Biochemist: A tryptophan sits in a loop of our target, a DUF2750 domain-containing protein from Massilia, at a site that mixes hydrophobic and charged side chains. The binder is an antibody Fv.

The target sequence is: MAIDTRQVQAVVMLPGPQRYEYFIKRVAETRTVWSLYRNGWALAKKEDGTMVFPLWPDSDFAKICADYEWTGYAPQAFSLDELVGELLPQLEQDGIVTGVFYTPGARDVMPSAALLLRDLDDELKSQRNP

The starting design is: VH: QVQLVQSGAEVKKPGASVKVSCKASGYTLTYQDVNWVRQAPRQGLEWMGMINFRFGDTRYAQKFKDRVTMTRDTSTSTVYMELSSLRSEDTAVYYCARGLAGSSPKLGFHYWGQGTLVTVSS VL: DIVMTQTPLSLSVTPGQPASISCRSSESLLDNNGDTLLYWYLHKPGQPPQLLIYLASDRASGVPDRFSGSGSGTDFTLKISRVEAEDVGVYYCMQTLQDPYTFGGGTKVEIK

Computed backbone of the complex, before any changes:
């Protein structure tokens, strides 16, 4: 389901903690997560050298960042099952953190892969047993 | 830990083919490209091509395009490089290599297999 | 193809002394995103190559801080501030801006 343009603009303006909560709920609902790909997945780097794997709750949000700083990258989807079962465990093993819902103006939500995995699992359990 | 374990040494005659395997141990290759690099005796390193493990897409160096085929088996976390119409100058150690999760070429090749010696002799 | 030219072909270094290796590319290695796609590897006999530096100046995990990379455009340098016995081997620069990825011809570093 494509997200409305007005909704996109409103959501990108949210503070980091609210963008994180939005990401968790949206990904748990849609069962789909997005990153950016161009001959490899997009990565960012913290000042201390830690690599960051960026993730978005919808392709429109990823596209905004692609147009801004990852020129030529395209949004690519993968399932929530892939994220929690394969990608996040591998990122944790490699010492790579996640960059959740980056915007052109904010790169402030960077949980460990283990923390993101736990928060997604908790949300999925919450949805089964409200 | 991550390991890339390659198949054993091979001796081949000119005109034959060789198929070298590279298996990930410890986790899957789903989010990486696997590259193949060789080194002939007394020579430098030479990139042969790559395969994207998730999508199966390949890119080959033009020099090898007509003779190389790279494939993968997602169920076993294994990639294969097959080189056909072997010549004596194809004698080399063949390496598989990958980057960290997320970007194979941009971060360079962080993990390498142990190498496979292929000897082509009459 | 982008040609990568390394100098010198070999170095003989007294232990504890610095070493410097030059790599020149036939074209700029700066990509459209502002990244310089230049890498340094150390290849010891009997071992696979080891990544030292990526993106011209960033040190790979586990690589000692005596290794540093610098340069931009077409001219790049790997420096070893104090050469140790474990640093012996052949050093290669590599580019990934264009297919085929290409390596320099190598620089052999030996201890005197």
């Amino acid at each position: 389901m494509a997200i409305d343009t007005r909704q996109v603009q409103a959501v990108v303006m949210l503070p980091g903690p609210q963008r994180y909560e939005y990401f968790i709920k949206r990904v748990a609902e849609t069962r789909t997560v997005w990153s950016l790909y161009r001959n490899g997945w997009a990565l960012a780097k913290k000042e201390d050298g830690t690599m960051v794997f960026p993730l978005w709750p919808d392709s429109d949000f990823a596209k905004i960042c692609a147009d801004y700083e990852w020129t030529g990258y395209a949004p690519q989807a993968f399932s929530l099952d892939e994220l929690v079962g394969e990608l996040l465990p591998q990122l944790e093993q490699d010492g790579i953190v996640t960059g959740v819902f980056y915007t052109p103006g904010a790169r402030d939500v960077m949980p460990s892969a283990a923390l993101l995995l736990r928060d997604l699992d908790d949300e999925l359990k919450s949805q089964r047993n409200p | 830990q991550v390991q890339l374990v390659q198949s054993g040494a091979e001796v081949k005659k000119p005109g034959a083919s060789v198929k070298v395997s590279c298996k990930a141990s410890g986790y899957t290759l789903t989010y990486q490209d696997v590259n193949w690099v060789r080194q002939a005796p007394r020579q430098g390193l030479e990139w042969m091509g790559m395969i994207n493990f998730r999508f199966g897409d390949t890119r080959y160096a033009q020099k090898f395009k007509d003779r190389v085929t790279m494939t993968r088996d997602t169920s076993t976390s294994t990639v294969y490089m097959e080189l056909s119409s072997l010549r004596s100058e194809d004698t080399a150690v063949y390496y598989c290599a990958r980057g960290l999760a997320g970007s194979s070429p941009k971060l360079g090749f962080h993990y390498w297999g142990q190498g496979t010696l292929v000897t082509v002799s009459s | 193809d982008i040609v990568m030219t390394q100098t010198p072909l070999s170095l003989s270094v007294t232990p504890g002394q610095p070493a410097s290796i030059s790599c020149r590319s036939s074209e700029s290695l700066l990509d459209n995103n502002g990244d310089t796609l230049l890498y340094w590897y150390l290849h010891k006999p009997g071992q696979p190559p080891q990544l030292l530096i990526y993106l011209a100046s960033d040190r790979a995990s586990g690589v000692p801080d005596r290794f540093s990379g610098s340069g931009s455009g077409t001219d790049f340098t790997l420096k070893i501030s104090r050469v140790e016995a474990e640093d012996v081997g052949v050093y290669y620069c590599m580019q990934t801006l264009q297919d085929p990825y290409t390596f320099g011809g190598g620089t052999k570093v030996e201890i005197k």

How do they meet?

Structural biologist: Every structure and every effect on binding here is computed by a model, not measured. The heavy-chain loops make most of the contacts, covering target W41, L43 and a helical stretch from E82 to D94, while light-chain D58 pairs with target K45. Numbering runs sequentially along each chain.

Biochemist: The first step is light-chain N32->D, in CDR-L1, where the asparagine has no lasting contact with the target. What happens?

Structural biologist: The mutation is predicted to stabilize the complex. The aspartate forms a salt bridge with target R38, which probably outweighs the lost packing of heavy-chain Y31 against target W41. This becomes the reference, the best design so far, on which further mutations are made and judged.

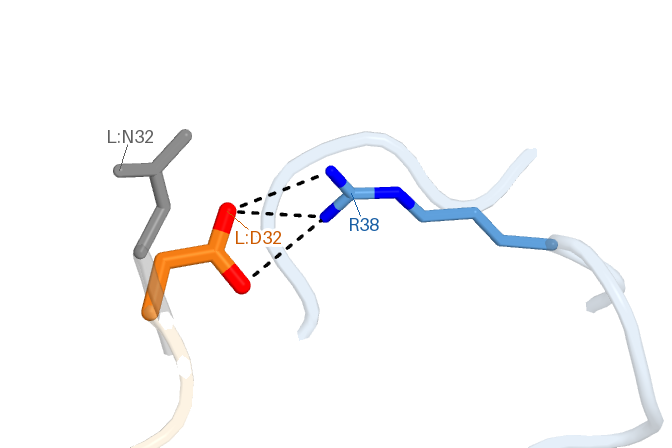
Light-chain N32->D near target R38, with the old side chain gray, the new one orange and the target blue. Here and below, any dashes link polar atoms that lie close in one sampled model; a bond that most other predictions lack is treated as absent in the text.

Biochemist: What about heavy-chain P105->N with light-chain D35->F? The CDR-H3 proline only grazes target N39, and the CDR-L1 aspartate has no consistent partner.

Structural biologist: Together they are predicted to boost binding greatly, and both enter the reference. The asparagine hydrogen-bonds to the backbone of target N39, which proline cannot do, and the phenylalanine lies against target K45 and M51. Heavy-chain Y31 also regains target W41. Either mutation could help, and this step cannot divide the credit.

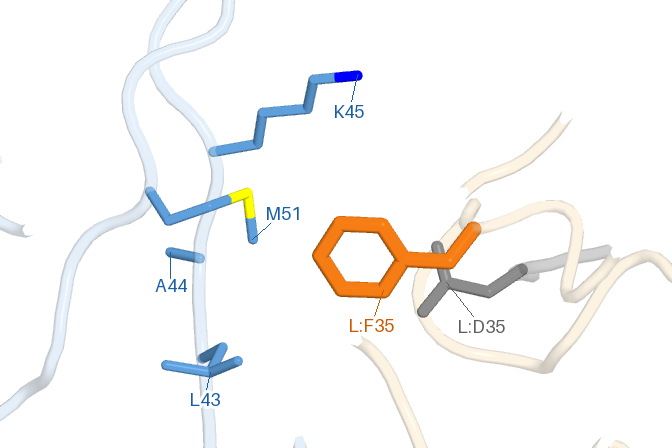
Light-chain D35->F with target L43, A44, K45 and M51.

Biochemist: Heavy-chain Y31, in CDR-H1, now rests against target W41, F78 and L87, with a backbone hydrogen bond to W41. How does Y31->R fare?

Structural biologist: It is far less likely to bind, by the model. Arginine keeps target W41 and F78 but loses L87, and it bonds to the target's A77 backbone and E82. Heavy-chain R54 already uses those two partners, and loses its bond to A77. The new salt bridge apparently cannot pay for that competition and the reduced hydrophobic contact.

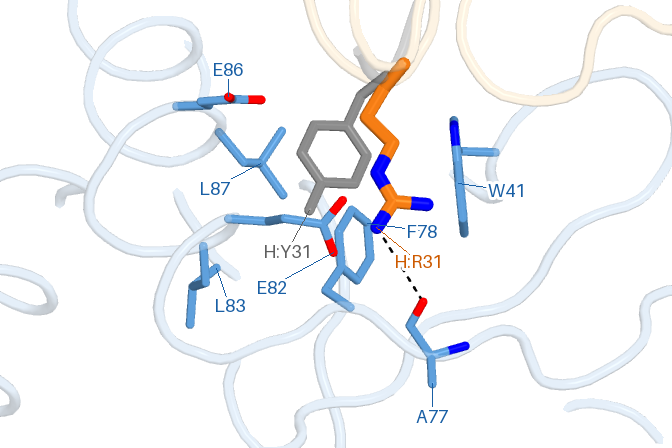
Heavy-chain Y31->R among target W41, A77, F78, E82 and L87.

Biochemist: In the same loop, heavy-chain Y27 leans on target Q90. What does Y27->P do?

Structural biologist: Predicted binding is about the same, so the reference keeps tyrosine. Proline also reaches target Q90, suggesting that this contact needs no aromatic ring.

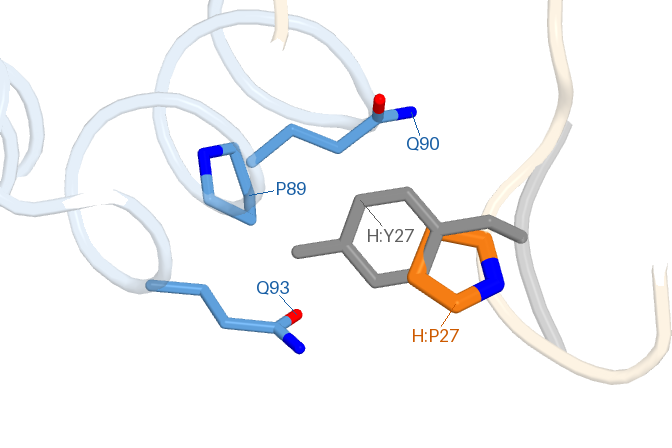
Heavy-chain Y27->P beside target P89, Q90 and Q93.

Biochemist: And heavy-chain T30->H? That CDR-H1 threonine hydrogen-bonds to target E86.

Structural biologist: The design is about as likely to bind, by the model, and threonine stays. Histidine bonds to target E82 instead, so one acidic partner seems to substitute for another.

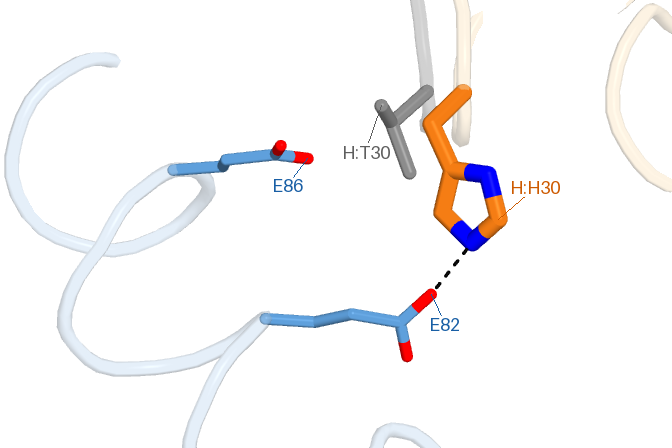
Heavy-chain T30->H with target E82 and E86.

Biochemist: Light-chain F35 covers target K45 and M51. What comes of F35->V?

Structural biologist: That is predicted to destabilize the complex severely, so phenylalanine remains. Valine makes no sustained contact with the target. Although hydrophobic, it is probably too short to reach the methionine and the lysine's hydrocarbon stem, both good surfaces for a ring.

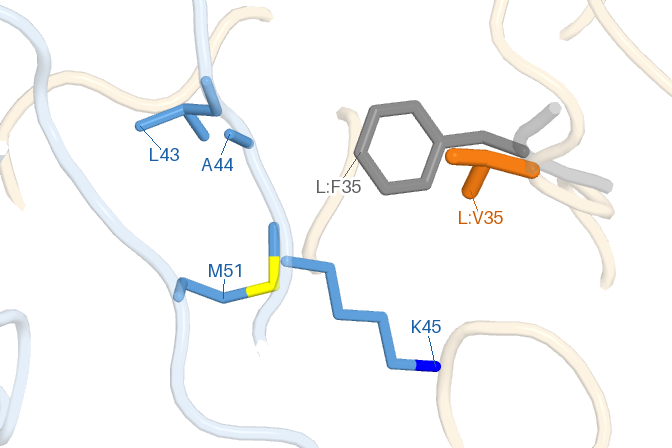
Light-chain F35->V with target L43, A44, K45 and M51.

Biochemist: The next step pairs heavy-chain D33->L and F55->Y. The CDR-H1 aspartate just brushes target N39, while the CDR-H2 phenylalanine sits against target Y37 and Q76.

Structural biologist: The pair is predicted to diminish binding sharply, and neither is kept. Leucine only skims target Y37 and N39, and tyrosine trades the ring's packing for a hydrogen bond to target Q76. The cost may come from that trade, from a poorly buried leucine, or from both.

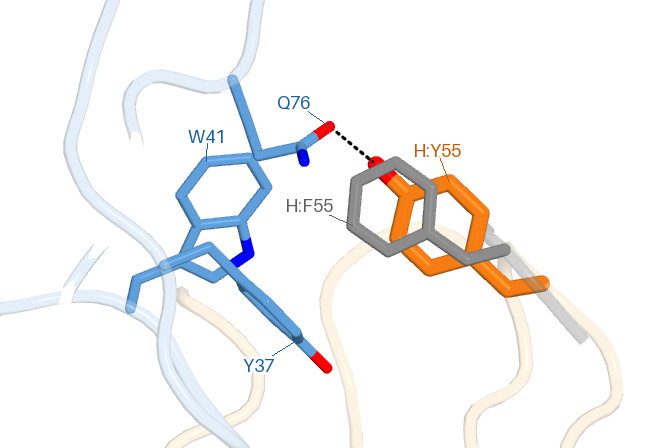
Heavy-chain F55->Y near target Y37, W41 and Q76.

Biochemist: Suppose heavy-chain T30->S comes with light-chain F35->L. The threonine bonds to target E86, and the phenylalanine contacts target K45 and M51.

Structural biologist: By the model, this variant is less likely to bind, so the reference holds. Serine has no stable partner, and leucine keeps target K45 but misses M51. That fits the valine result, where a smaller side chain also loses contact, though the serine may share the blame.

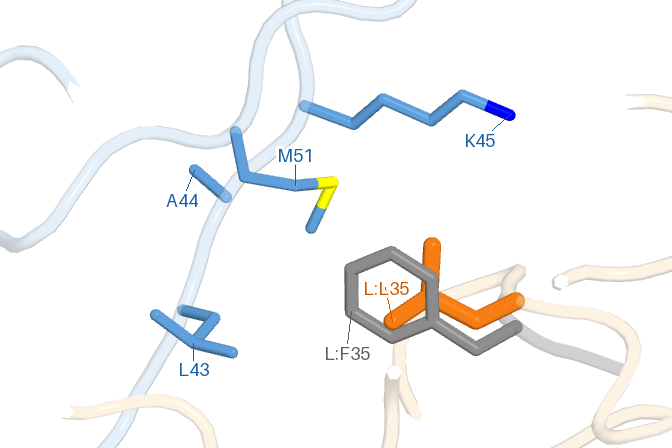
Light-chain F35->L with target L43, A44, K45 and M51.

Biochemist: In CDR-H3, heavy-chain L100 touches target D94 and I96, while heavy-chain S103 touches target L43 and bonds to the W41 backbone. What about L100->K with S103->I?

Structural biologist: Predicted stability hardly changes, and neither is carried forward. Lysine retains only target D94. Isoleucine makes a backbone-to-backbone bond with target W41 and nestles against W41, L43 and F53, while heavy-chain N105 loses its bond to target N39. Gains and losses may cancel.

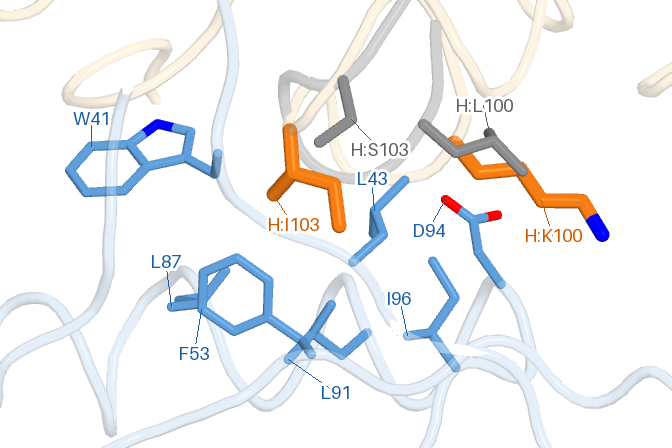
Heavy-chain S103->I and L100->K with target W41, L43, F53, D94 and I96.

Biochemist: Returning to heavy-chain T30 and its hydrogen bond with target E86, how does T30->N compare?

Structural biologist: It is predicted to leave binding much as it is, and is not adopted. Asparagine also bonds to target E86, so its amide presumably does the hydroxyl's job.

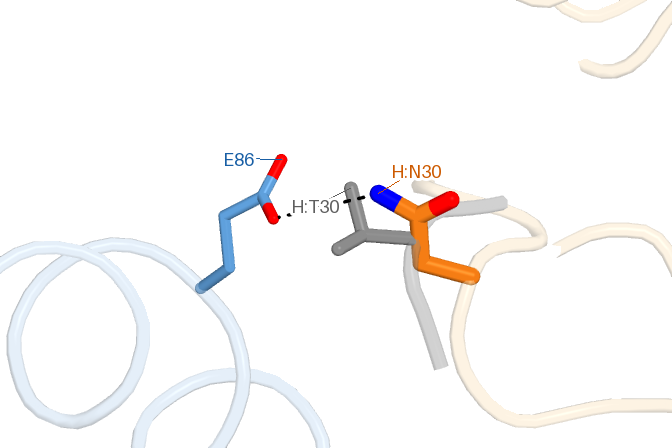
Heavy-chain T30->N beside target E86.

Biochemist: Light-chain N33, in CDR-L1, hydrogen-bonds to the backbone of target E69. What follows from N33->R?

Structural biologist: The model predicts a destabilized complex, so asparagine stays. Arginine preserves the bond and adds contact with target W70, but it comes close to target R107. Repulsion between the two positive charges is a plausible cause, and some heavy-chain CDR-H1 contacts also disappear.

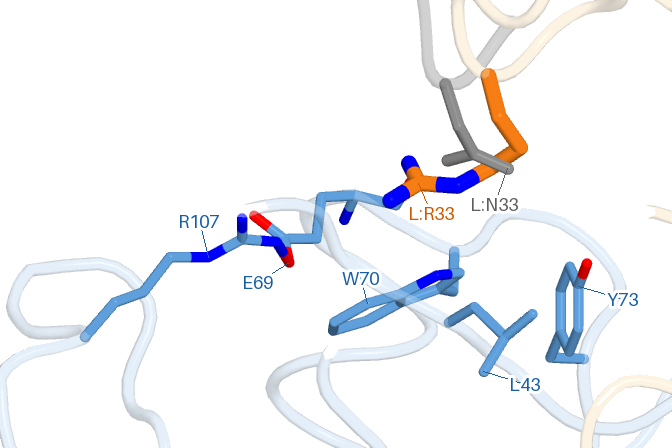
Light-chain N33->R near target E69, W70 and R107.

Biochemist: What about heavy-chain Y31->F? The tyrosine has its backbone bond to target W41 and its ring against W41, F78 and L87.

Structural biologist: This is predicted to boost binding, and it becomes the reference. Phenylalanine keeps all those contacts and also fits against target E82 and E86. Removing the hydroxyl probably lets the ring settle closer to the helix without burying a polar group.

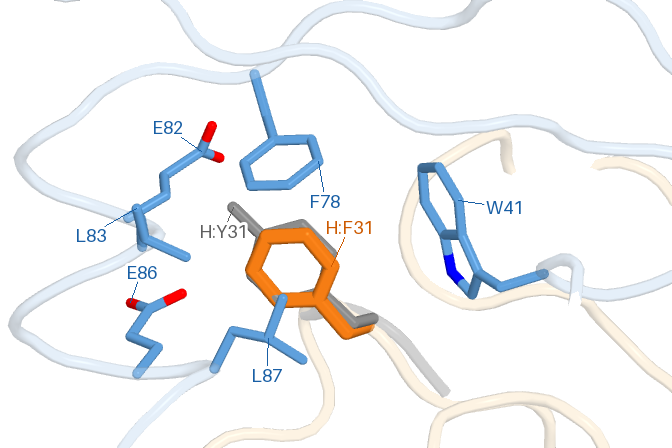
Heavy-chain Y31->F among target W41, F78, E82, E86 and L87.

Biochemist: Nearby, heavy-chain T28 rests on target E86, and its backbone bonds to target Q90. Does T28->S matter?

Structural biologist: The complex is predicted to be about equally stable, so the reference is unchanged. Serine makes both contacts, which suggests the threonine's methyl group contributes little.

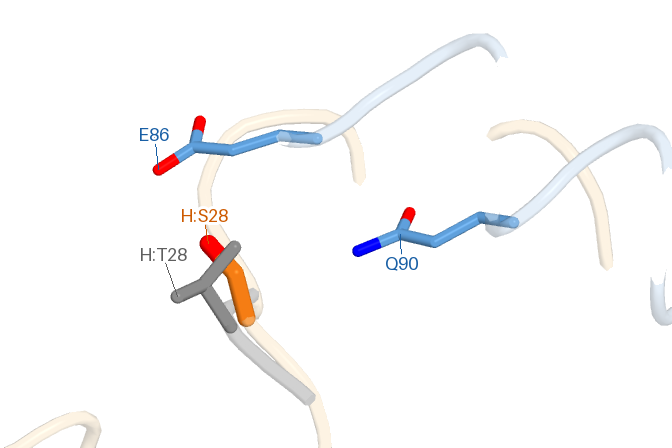
Heavy-chain T28->S with target E86 and Q90.

Biochemist: In CDR-H2, heavy-chain N52 hydrogen-bonds to target Y37. What does N52->D give?

Structural biologist: There is no clear shift in predicted binding, and asparagine is retained. Aspartate holds the bond and adds some packing against target Y37. Either side chain can accept a hydrogen bond from tyrosine, which may explain the tie.

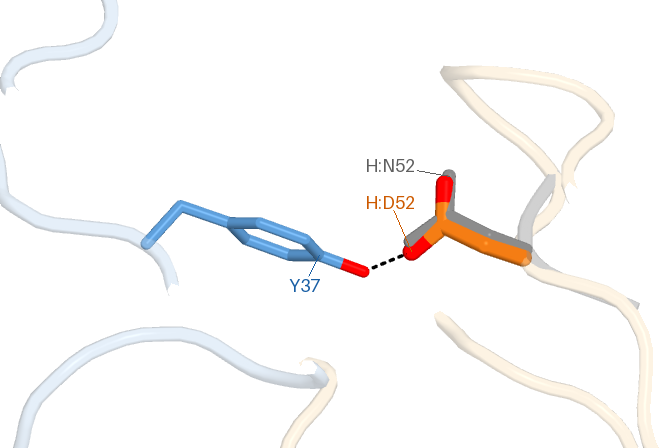
Heavy-chain N52->D beside target Y37.

Biochemist: Now combine heavy-chain N52->D, at that same Y37 contact, with heavy-chain G102->A. The CDR-H3 glycine makes only glancing contact with target G40 and W41.

Structural biologist: By the model, the pair is neither more nor less likely to bind, and it is set aside. Aspartate again bonds to target Y37, and alanine reaches target L43 and F53. However, heavy-chain A101 exchanges target F53 for contacts on the helix, and heavy-chain F31 loses its bond to target W41. The contacts seem mostly to be redistributed.

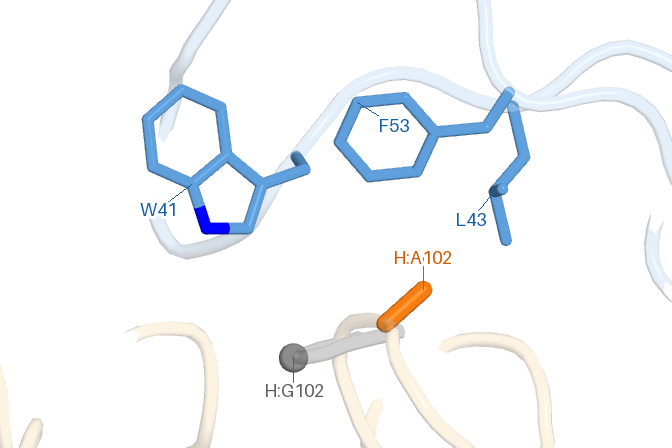
Heavy-chain G102->A near target W41, L43 and F53.

Biochemist: And heavy-chain L100->A, where the leucine lies against target D94 and I96?

Structural biologist: Predicted binding stays roughly level, so leucine remains. Alanine keeps target D94 and gives up I96, as lysine does, suggesting that the I96 contact is dispensable.

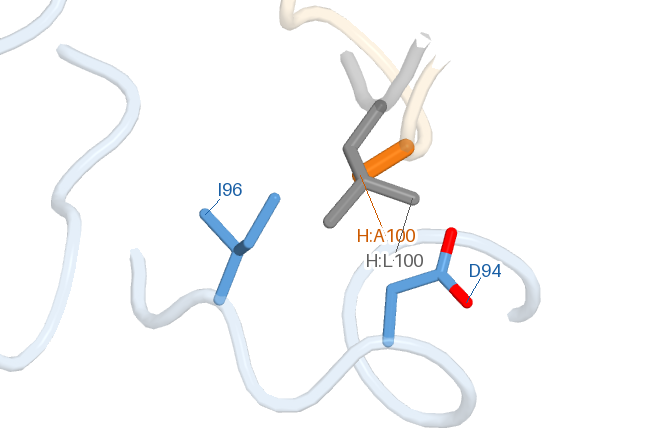
Heavy-chain L100->A with target D94 and I96.

Biochemist: Which design ranks best overall?

Structural biologist: The one carrying light-chain N32->D and D35->F with heavy-chain P105->N and Y31->F. By the model, it is far more likely to bind than the start, and its interface is predicted with confidence.

Its sequence is: VH: QVQLVQSGAEVKKPGASVKVSCKASGYTLTFQDVNWVRQAPRQGLEWMGMINFRFGDTRYAQKFKDRVTMTRDTSTSTVYMELSSLRSEDTAVYYCARGLAGSSNKLGFHYWGQGTLVTVSS VL: DIVMTQTPLSLSVTPGQPASISCRSSESLLDDNGFTLLYWYLHKPGQPPQLLIYLASDRASGVPDRFSGSGSGTDFTLKISRVEAEDVGVYYCMQTLQDPYTFGGGTKVEIK

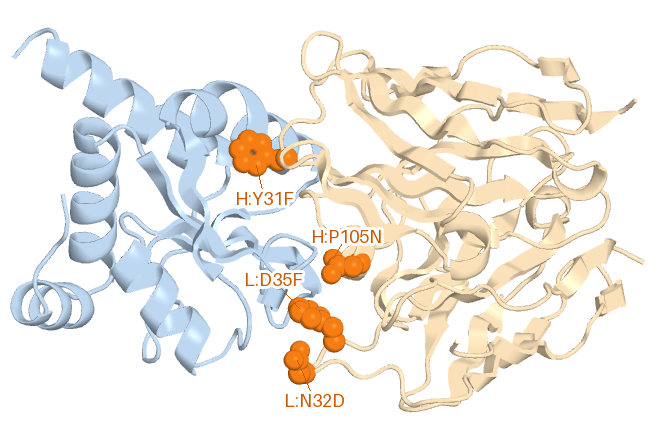
The whole final complex, with the target pale blue, the binder pale orange and side chains that differ from the start as orange spheres.

Biochemist: So what does this target want from a binder?

Structural biologist: The predictions favor two phenylalanines: one at heavy-chain 31, against target W41, F78 and L87, and one at light-chain 35, over target A44, K45 and M51. They also favor an acid at light-chain 32, facing target R38. Heavy-chain F55 against target Y37 and heavy-chain N105 at the target's N39 backbone belong to the best design too, though their support comes only from paired mutations. Salt bridges from heavy-chain R54 to target E82 and light-chain D58 to target K45 are present but untested.

Heavy-chain 27, 28, 30, 52 and 100 tolerate the single mutations tried, with polar side chains keeping a hydrogen bond at 30 and 52. The predictions argue against arginine at heavy-chain 31, a positive charge at light-chain 33 near target R107, a smaller aliphatic side chain at light-chain 35, and heavy-chain D33->L combined with F55->Y.